# Mutating a minibinder against a Bacteroidales DUF3853 family protein

The target is a DUF3853 family protein from Bacteroidales, possibly just one domain of it.

Target sequence: MNIDELKQKPVAMMTGEELSFLIDSRMATWATEIASLSQRRIYYGIEGIAQIFGCSVPTANRIKKSGVIDDAITQIDRQIVIDGNLALELAKKAGTIKVKGDNKAHEV

Starting binder: SSEKKKELIEELARTFEIFEKYMNKKKDKIVKKMEEKIEDVEEPVEELFKELDDFEEYFDKNLEKIKKED

Predicted starting complex, target first:
């Protein structure tokens, strides 16, 4: 279903499905733009976790196995997708990682 | 200013969330009427499209404000 084609369609010929698709698509565009402005970063795989935390792949694997960032992870088939901002917040809240530049002062 | 930019983004997000809830309610009502075939929905749909166009203008203006804060 094509947005440009739907914009040309007379309302009298439109189905409920077509109307829903048109409205949802326009609003999804704005939602995506807002998310981009908030500097949300999406990462992939164990290497993505390593990039988020600035660590080695073995360390990233330990972080994932701990379950601390599970709420930031979406599994799609054999690939994981990670919300970088949420992953950092979850790990910081759990005390699993140190704040950049002050590692020893933040350990309990 | 980074704080001004953050405030503009948060306000845009809040306004969009309010608009989204309003629009989803209106959309669901119109779609239900279309499926039940009990009312002519042409005028409500045209009004809905105008509201989407008006929000697009608001969104674009605020996006430009945010870009100016960079």
């Amino acid at each position: 279903m094509n947005i440009d084609e739907l914009k040309q369609k007379p309302v009298a010929m439109m189905t409920g499905e077509e109307l829903s698709f048109l409205i949802d698509s326009r609003m999804a565009t704005w939602a995506t733009e807002i998310a981009s402005l908030s500097q949300r970063r999406i990462y992939y795989g164990i290497e993505g976790i390593a990039q988020i935390f600035g660590c080695s792949v073995p360390t990233a694997n330990r972080i994932k196995k701990s379950g601390v960032i599970d709420d930031a992870i979406t599994q799609i088939d054999r690939q994981i997708v990670i919300d970088g901002n949420l992953a950092l917040e979850l790990a910081k809240k759990a005390g699993t990682i140190k704040v950049k530049g002050d590692n020893k002062a933040h350990e309990v | 200013s980074s704080e001004k930019k953050k405030e503009l983004i948060e306000e845009l997000a809040r306004t969009f969330e309010i608009f989204e809830k309003y629009m989803n309610k209106k959309k669901d009502k119109i779609v239900k009427k279309m499926e039940e075939k009990i009312e002519d929905v042409e005028e409500p749909v045209e009004e809905l499209f105008k509201e989407l166009d008006d929000f697009e203008e608001y969104f674009d203006k605020n996006l430009e404000k945010i870009k100016k804060e960079d």

All structures here are computed rather than measured, as is every verdict on whether a mutation strengthens, weakens or preserves binding.

## 1. Met34Ile/Phe59Met

If Met34Ile/Phe59Met is engineered into this binder, the target is predicted to find it a looser partner. In the binder's first helix, the shorter, branched Ile34 keeps target Thr15 and Gly16 but no longer reaches Met14 or Leu19. In its second helix, Met59 keeps target Trp30 and Ile34 but loses Glu33. Either loss could be responsible, and the starting design remains the incumbent.

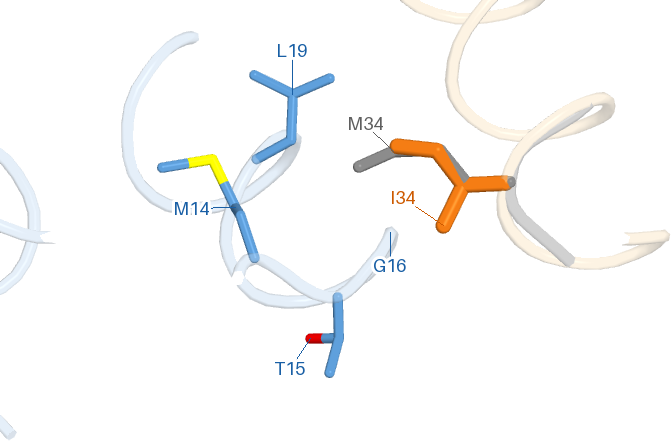
Met34Ile by target Met14, Thr15, Gly16 and Leu19, with the old binder overlaid on the new pose (old side chain gray, new orange, target residues blue). The close-ups each come from a single predicted structure, whose polar contacts are dashed; a bond that most other predictions lack is treated as absent in the text.

## 2. Ala13Ser/Glu20Val/Phe59His

With Ala13Ser/Glu20Val/Phe59His, the binder is predicted to hold the target about as firmly. Ser13, like the alanine, only grazes target Ile34, and Val20 takes over the glutamate's packing against target Met27. His59 keeps a flat ring against target Trp30 and Ile34 while hydrogen bonding to Glu33, which phenylalanine cannot do. The incumbent stays.

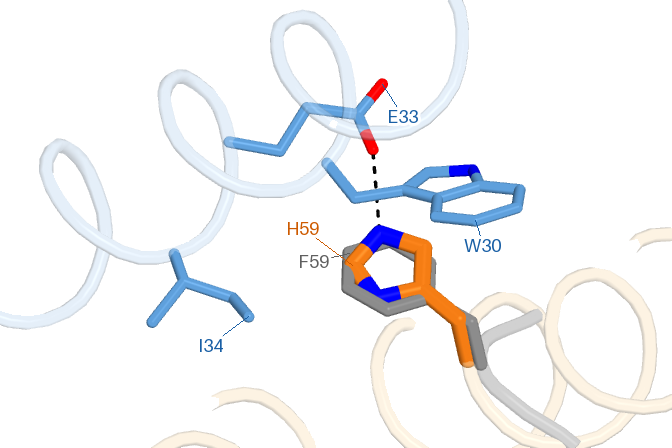
Phe59His beside target Trp30, Glu33 and Ile34.

## 3. Glu20Val/Phe59His

With Glu20Val/Phe59His alone, this binder's modelled grip is about the same as the incumbent's. Val20 and His59 repeat the contacts just described, so Ala13Ser appears neutral in this background. Neither mutation is carried forward.

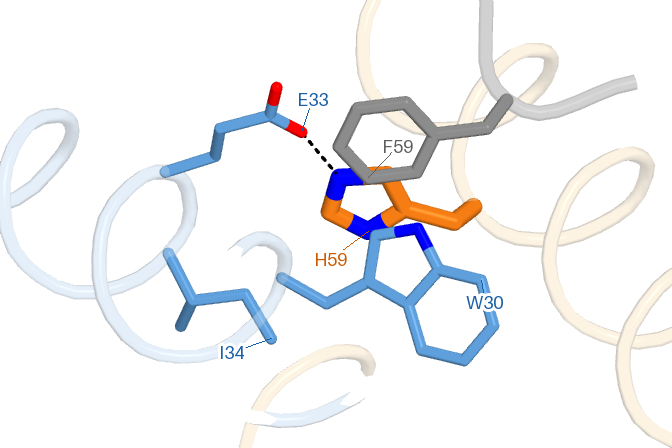
Phe59His with target Trp30, Glu33 and Ile34.

## 4. Glu20Val/Val45Ala/Asp60Asn

Build in Glu20Val/Val45Ala/Asp60Asn, and the target is expected to find an essentially unchanged partner. Val20 again meets target Met27, and position 60 makes no lasting contact either way. In the second helix, the smaller Ala45 keeps target Val11 but gives up Leu19, so that contact looks dispensable here. The incumbent stands.

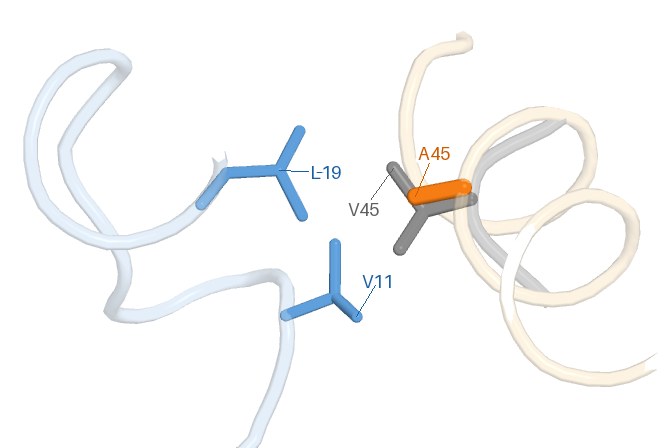
Val45Ala near target Val11 and Leu19, with the old binder overlaid on the new pose.

## 5. Glu17Phe/Glu46Arg

With Glu17Phe/Glu46Arg, the binder is computed to hold on about as firmly. First-helix position 17 has no consistent target contact as glutamate or phenylalanine, and position 46 just brushes target Val11 with either charge. An added ring presumably earns little without a surface to bury against. Nothing is kept.

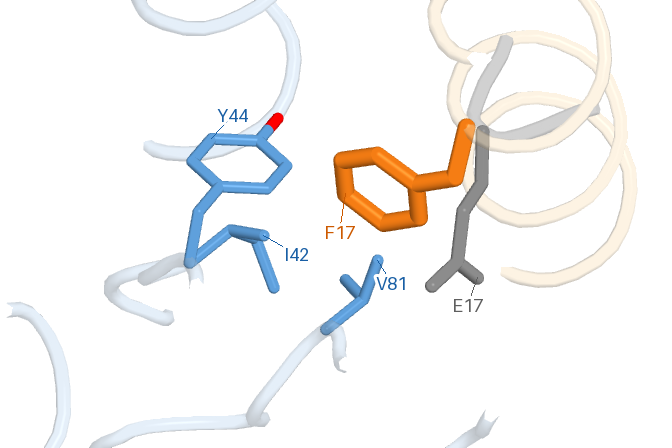
Glu17Phe and target Ile42, Tyr44 and Val81, with the old binder overlaid on the new pose.

## 6. Leu12Gln/Lys27Glu/Phe59Ala

With Leu12Gln/Lys27Glu/Phe59Ala, the predicted grip is far worse. No reliable complex emerges, so only the old contacts offer clues. Binder Leu12 and Phe59 both cover target Ile34, and become polar and tiny, respectively. Binder Lys27 forms a salt bridge with target Asp24, which glutamate would probably repel. The blame cannot be divided, and the incumbent stays.

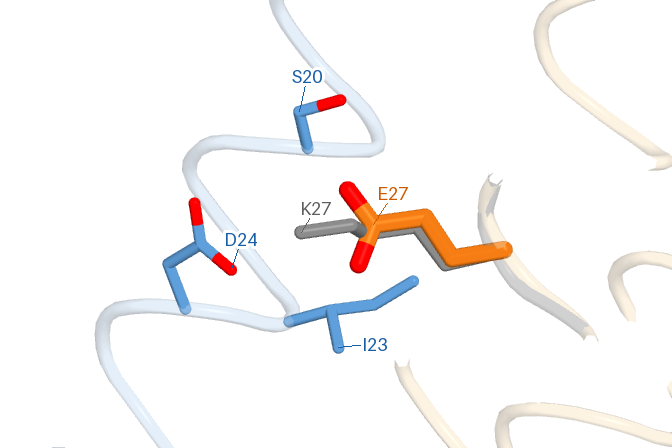
Lys27Glu by target Ser20, Ile23 and Asp24, with the candidate overlaid on the incumbent's pose.

## 7. Glu20Lys/Lys27Thr/Glu46Arg

Given Glu20Lys/Lys27Thr/Glu46Arg, the target is predicted to find this much the same partner. Lys20 still lies against target Met27, and Arg46 makes no persistent contact. Thr27 trades target Ser20, Ile23 and the Asp24 salt bridge for Leu19, while binder Phe49 and Leu52 pick up Ile23. That bridge therefore seems optional. The incumbent is retained.

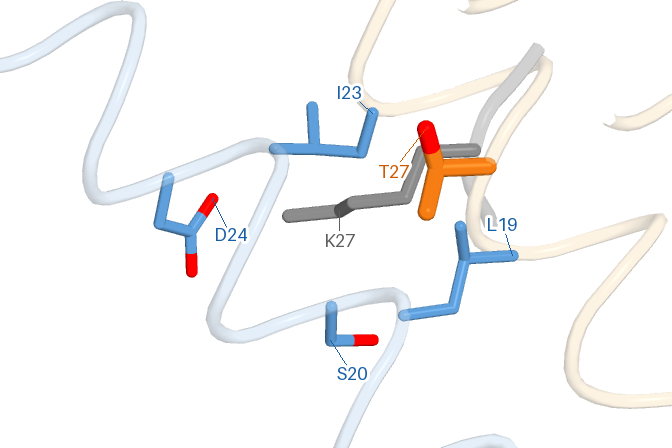
Lys27Thr among target Leu19, Ser20, Ile23 and Asp24.

## 8. Leu12Phe/Glu56Asp/Phe59Leu

With Leu12Phe/Glu56Asp/Phe59Leu, the binder is expected to hold far less firmly. The bulkier Phe12 touches target Leu37 as well as Ile34. The shortened Asp56 loses the salt bridge to target Arg26, though it hydrogen bonds to Trp30. Leu59 retains only target Trp30, dropping Glu33 and Ile34. Disturbed packing along this target helix is a plausible cause, and the candidate is discarded.

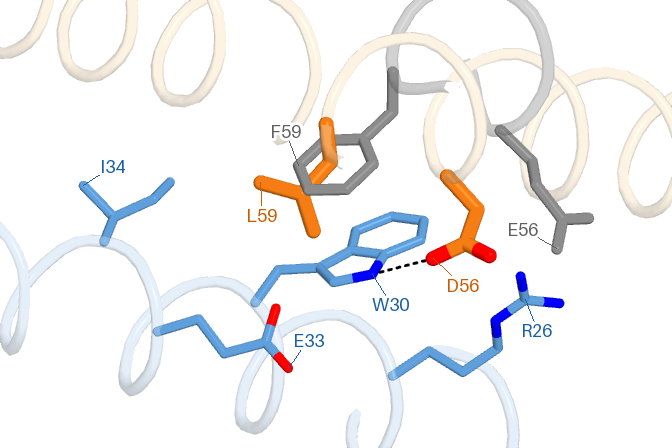
Phe59Leu and Glu56Asp against target Arg26, Trp30, Glu33 and Ile34.

## 9. Leu12His/Lys27Leu/Val45Ala

With Leu12His/Lys27Leu/Val45Ala, this binder grips far worse in the prediction. His12 only skims target Ile34 and Leu37. Leu27 lies against target Leu19, Ser20 and Ile23 without the salt bridge, and Ala45 again loses Leu19. Since Ala45 and loss of that bridge were each tolerated earlier, suspicion falls on the polar ring replacing Leu12, though it is not tested alone. The incumbent stays.

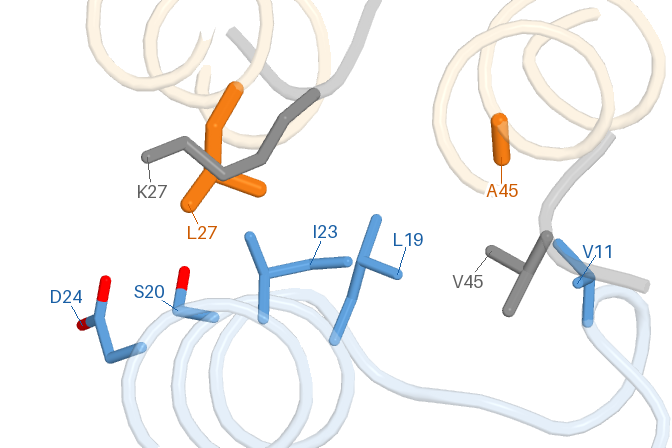
Lys27Leu and Val45Ala with target Val11, Leu19, Ser20, Ile23 and Asp24.

## 10. Asn24Leu/Ile30Gln/Glu56Ala

If Asn24Leu/Ile30Gln/Glu56Ala goes in, the target should, by computation, find a roughly unchanged partner. Leu24 remains at the fringe of the interface, and Gln30 keeps the isoleucine's contact with target Leu19. Ala56 still touches target Trp30 but cannot pair with Arg26, so losing that bridge alone probably does not explain candidate 8. Nothing carries forward.

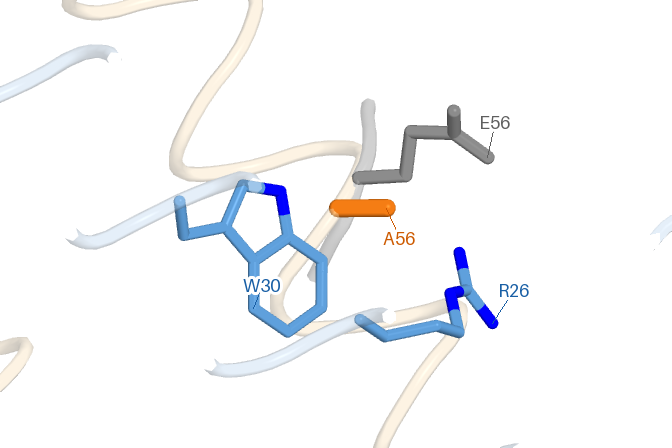
Glu56Ala beside target Arg26 and Trp30.

## 11. Glu17Phe/Glu20Val/Lys67His

With Glu17Phe/Glu20Val/Lys67His, the binder is predicted to hold the target more firmly. Phe17 now nestles against target Ile42, Thr74, Val81, Ile82 and Asp83, a largely hydrophobic patch of strands and loops. Val20 adds target Thr74 and Ile76 to Met27, while His67 only brushes Leu37. Binder Glu10 also gains a salt bridge to target Arg41.

Neither Phe17 nor Val20 brought a gain in earlier candidates. They sit a helical turn apart, so replacing both glutamates may create a nonpolar face that suits the strands, although His67 could contribute. This becomes the incumbent.

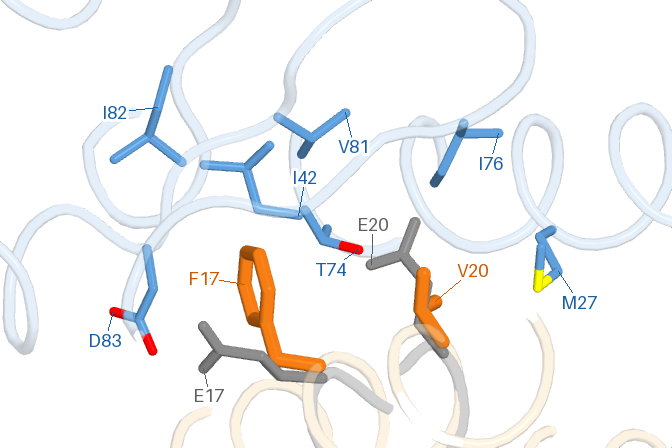
Glu17Phe and Glu20Val with target Met27, Ile42, Thr74, Ile76, Val81, Ile82 and Asp83, the old binder overlaid on the new pose.

## 12. Ala13Phe/Phe16Met

With Ala13Phe/Phe16Met, the modelled grip is worse. Phe13 extends beyond target Arg41 to Ile34, Ile42 and Asp83, while binder Phe17 loses Ile42 and picks up Ala72 and Ile73. Met16 keeps target Trp30, Ala31 and Ile34 but loses Ile76. The new ring may crowd Phe17, or methionine may span helix and strand less well. The incumbent stands.

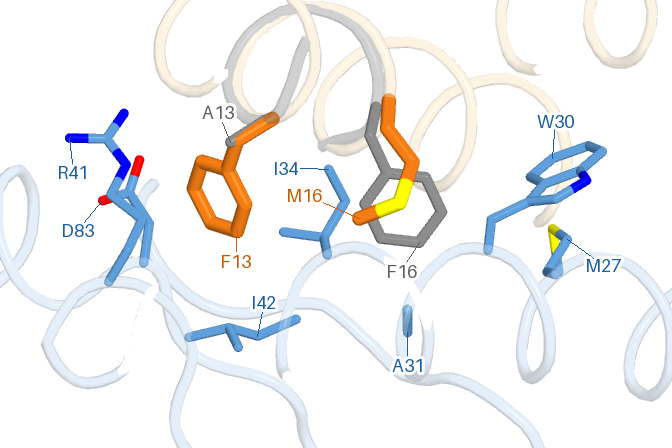
Phe16Met and Ala13Phe among target Met27, Trp30, Ala31, Ile34, Arg41, Ile42 and Asp83.

## 13. Phe55Gly/Phe59Met

Engineer in Phe55Gly/Phe59Met, and the target is predicted to find a far looser partner. Gly55 has no side chain to lay against target Trp30, and Met59 keeps Trp30 but loses Glu33 and Ile34. Removing both rings likely leaves the tryptophan poorly covered, and glycine may also destabilize the binder's second helix. Neither is kept.

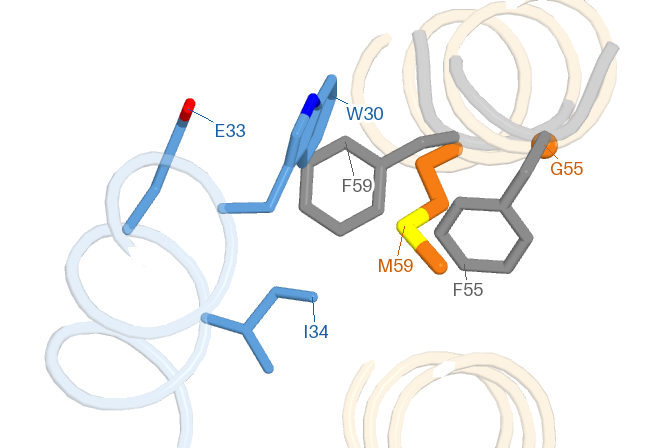
Phe59Met and Phe55Gly by target Trp30, Glu33 and Ile34.

## 14. Glu46Arg/Phe49Leu/Phe59His

With Glu46Arg/Phe49Leu/Phe59His, the binder is computed to hold more firmly. Arg46 now rests on target Val11, while the smaller Leu49 keeps Leu19 but lets go of Met14 and Leu22. His59 again combines packing on target Trp30 and Ile34 with a hydrogen bond to Glu33. Arg46 and His59 both appeared in neutral candidates, so no single mutation can take the credit. All three pass into the new incumbent.

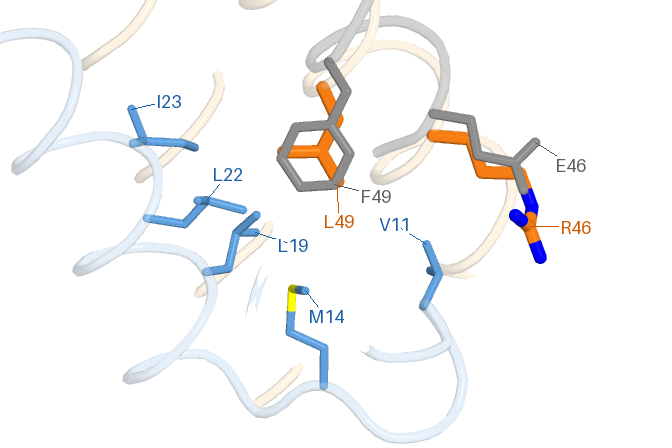
Phe49Leu and Glu46Arg with target Val11, Met14, Leu19, Leu22 and Ile23.

## 15. Ala13Ser/Val45Ala

With Ala13Ser/Val45Ala, this binder is predicted to grip better. Ser13 adds a hydrogen bond to target Arg41, a residue it did not engage in candidate 2, while binder Glu10 swaps its salt bridge there for packing. Ala45 only grazes target Val11 and Leu19, but binder Leu49 regains Met14, and binder Lys21 hydrogen bonds to the backbone of target Asp70. The gain may reflect the serine's bond, resettled packing or both. This is now the incumbent.

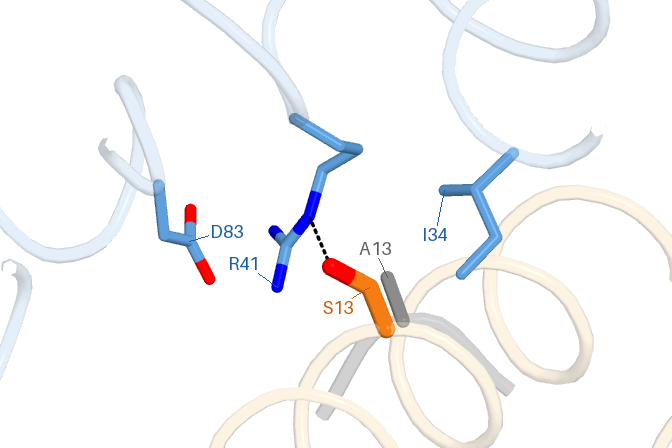
Ala13Ser near target Ile34, Arg41 and Asp83.

## 16. Ile30Thr/Phe55Tyr/Glu56Tyr

With Ile30Thr/Phe55Tyr/Glu56Tyr built in, the target is expected to find a much looser partner. The complex cannot be modelled with confidence. In the incumbent, Ile30 hardly meets target Leu19, whereas Phe55 and Glu56 both lie against target Trp30. Adjacent tyrosines might crowd that ring or bury a hydroxyl, but this is conjecture. The incumbent stays.

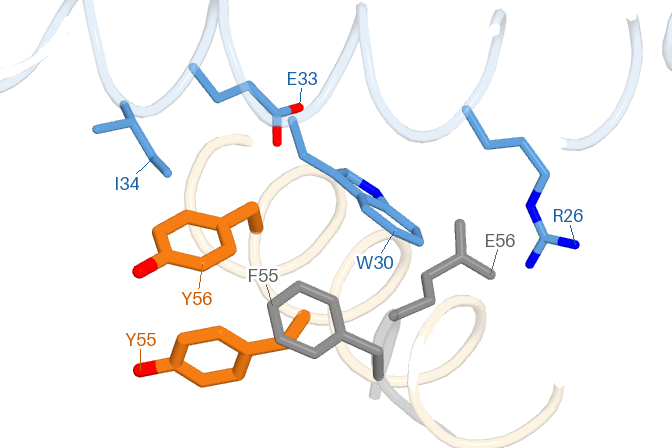
Phe55Tyr and Glu56Tyr by target Arg26, Trp30, Glu33 and Ile34, with the candidate overlaid on the incumbent's pose.

## 17. Glu42Met/Leu48Arg/Glu56Val

With Glu42Met/Leu48Arg/Glu56Val, the predicted hold is far weaker. Again there is no trustworthy complex. In the incumbent, Glu42 lies against target Val11 and Ala12, Leu48 brushes target Ile23, and Glu56 pairs with target Arg26. Arginine could put charge in a nonpolar spot, and valine suits helices less well than the tolerated Ala56, but the cause is unresolved. None is kept.

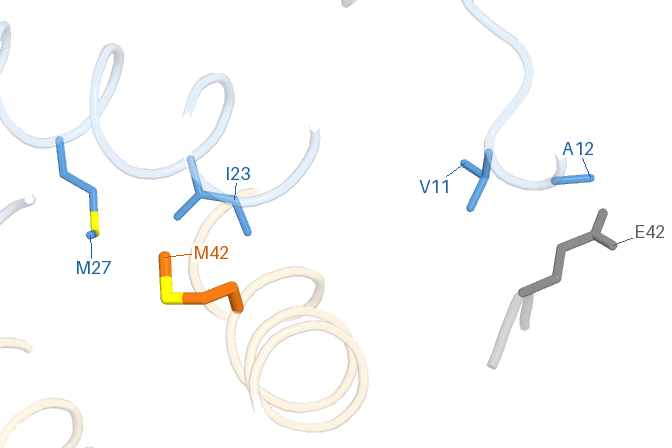
Glu42Met with target Val11, Ala12, Ile23 and Met27, the candidate overlaid on the incumbent's pose.

## What the predictions favor

The best design is candidate 15, carrying Ala13Ser/Glu17Phe/Glu20Val/Val45Ala/Glu46Arg/Phe49Leu/Phe59His/Lys67His. It is predicted to bind far better than the start, with a confidently modelled interface.

Final binder: SSEKKKELIEELSRTFFIFVKYMNKKKDKIVKKMEEKIEDVEEPARELLKELDDFEEYHDKNLEKIHKED

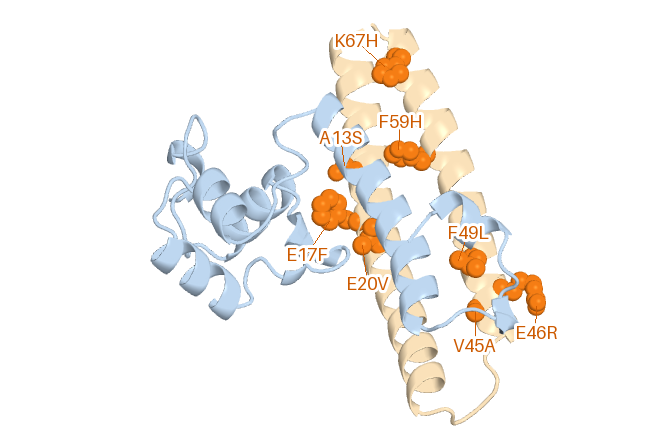
The final complex, target pale blue and binder pale orange, with side chains that differ from the start as orange spheres.

The predictions favor hydrophobic cover for target Trp30 and Ile34, supplied by binder Leu12, Phe16, Leu52 and Phe55, plus a ring at 59, where histidine can also bond to target Glu33. They favor Phe17 and Val20 together against the target's strands, and a small residue at 13, such as serine, beside target Arg41. Near target Val11 and Leu19, the smaller Ala45 and Leu49 suffice.

The salt bridges from binder Lys27 and Glu56 each look expendable, though some replacements accompany large predicted losses. Bearing in mind that mutations always came in groups, the predictions argue against replacing Leu12 or Phe55, removing the ring at 16 or 59, adding bulk at 13, placing an acid opposite target Asp24, or putting arginine at binder position 48.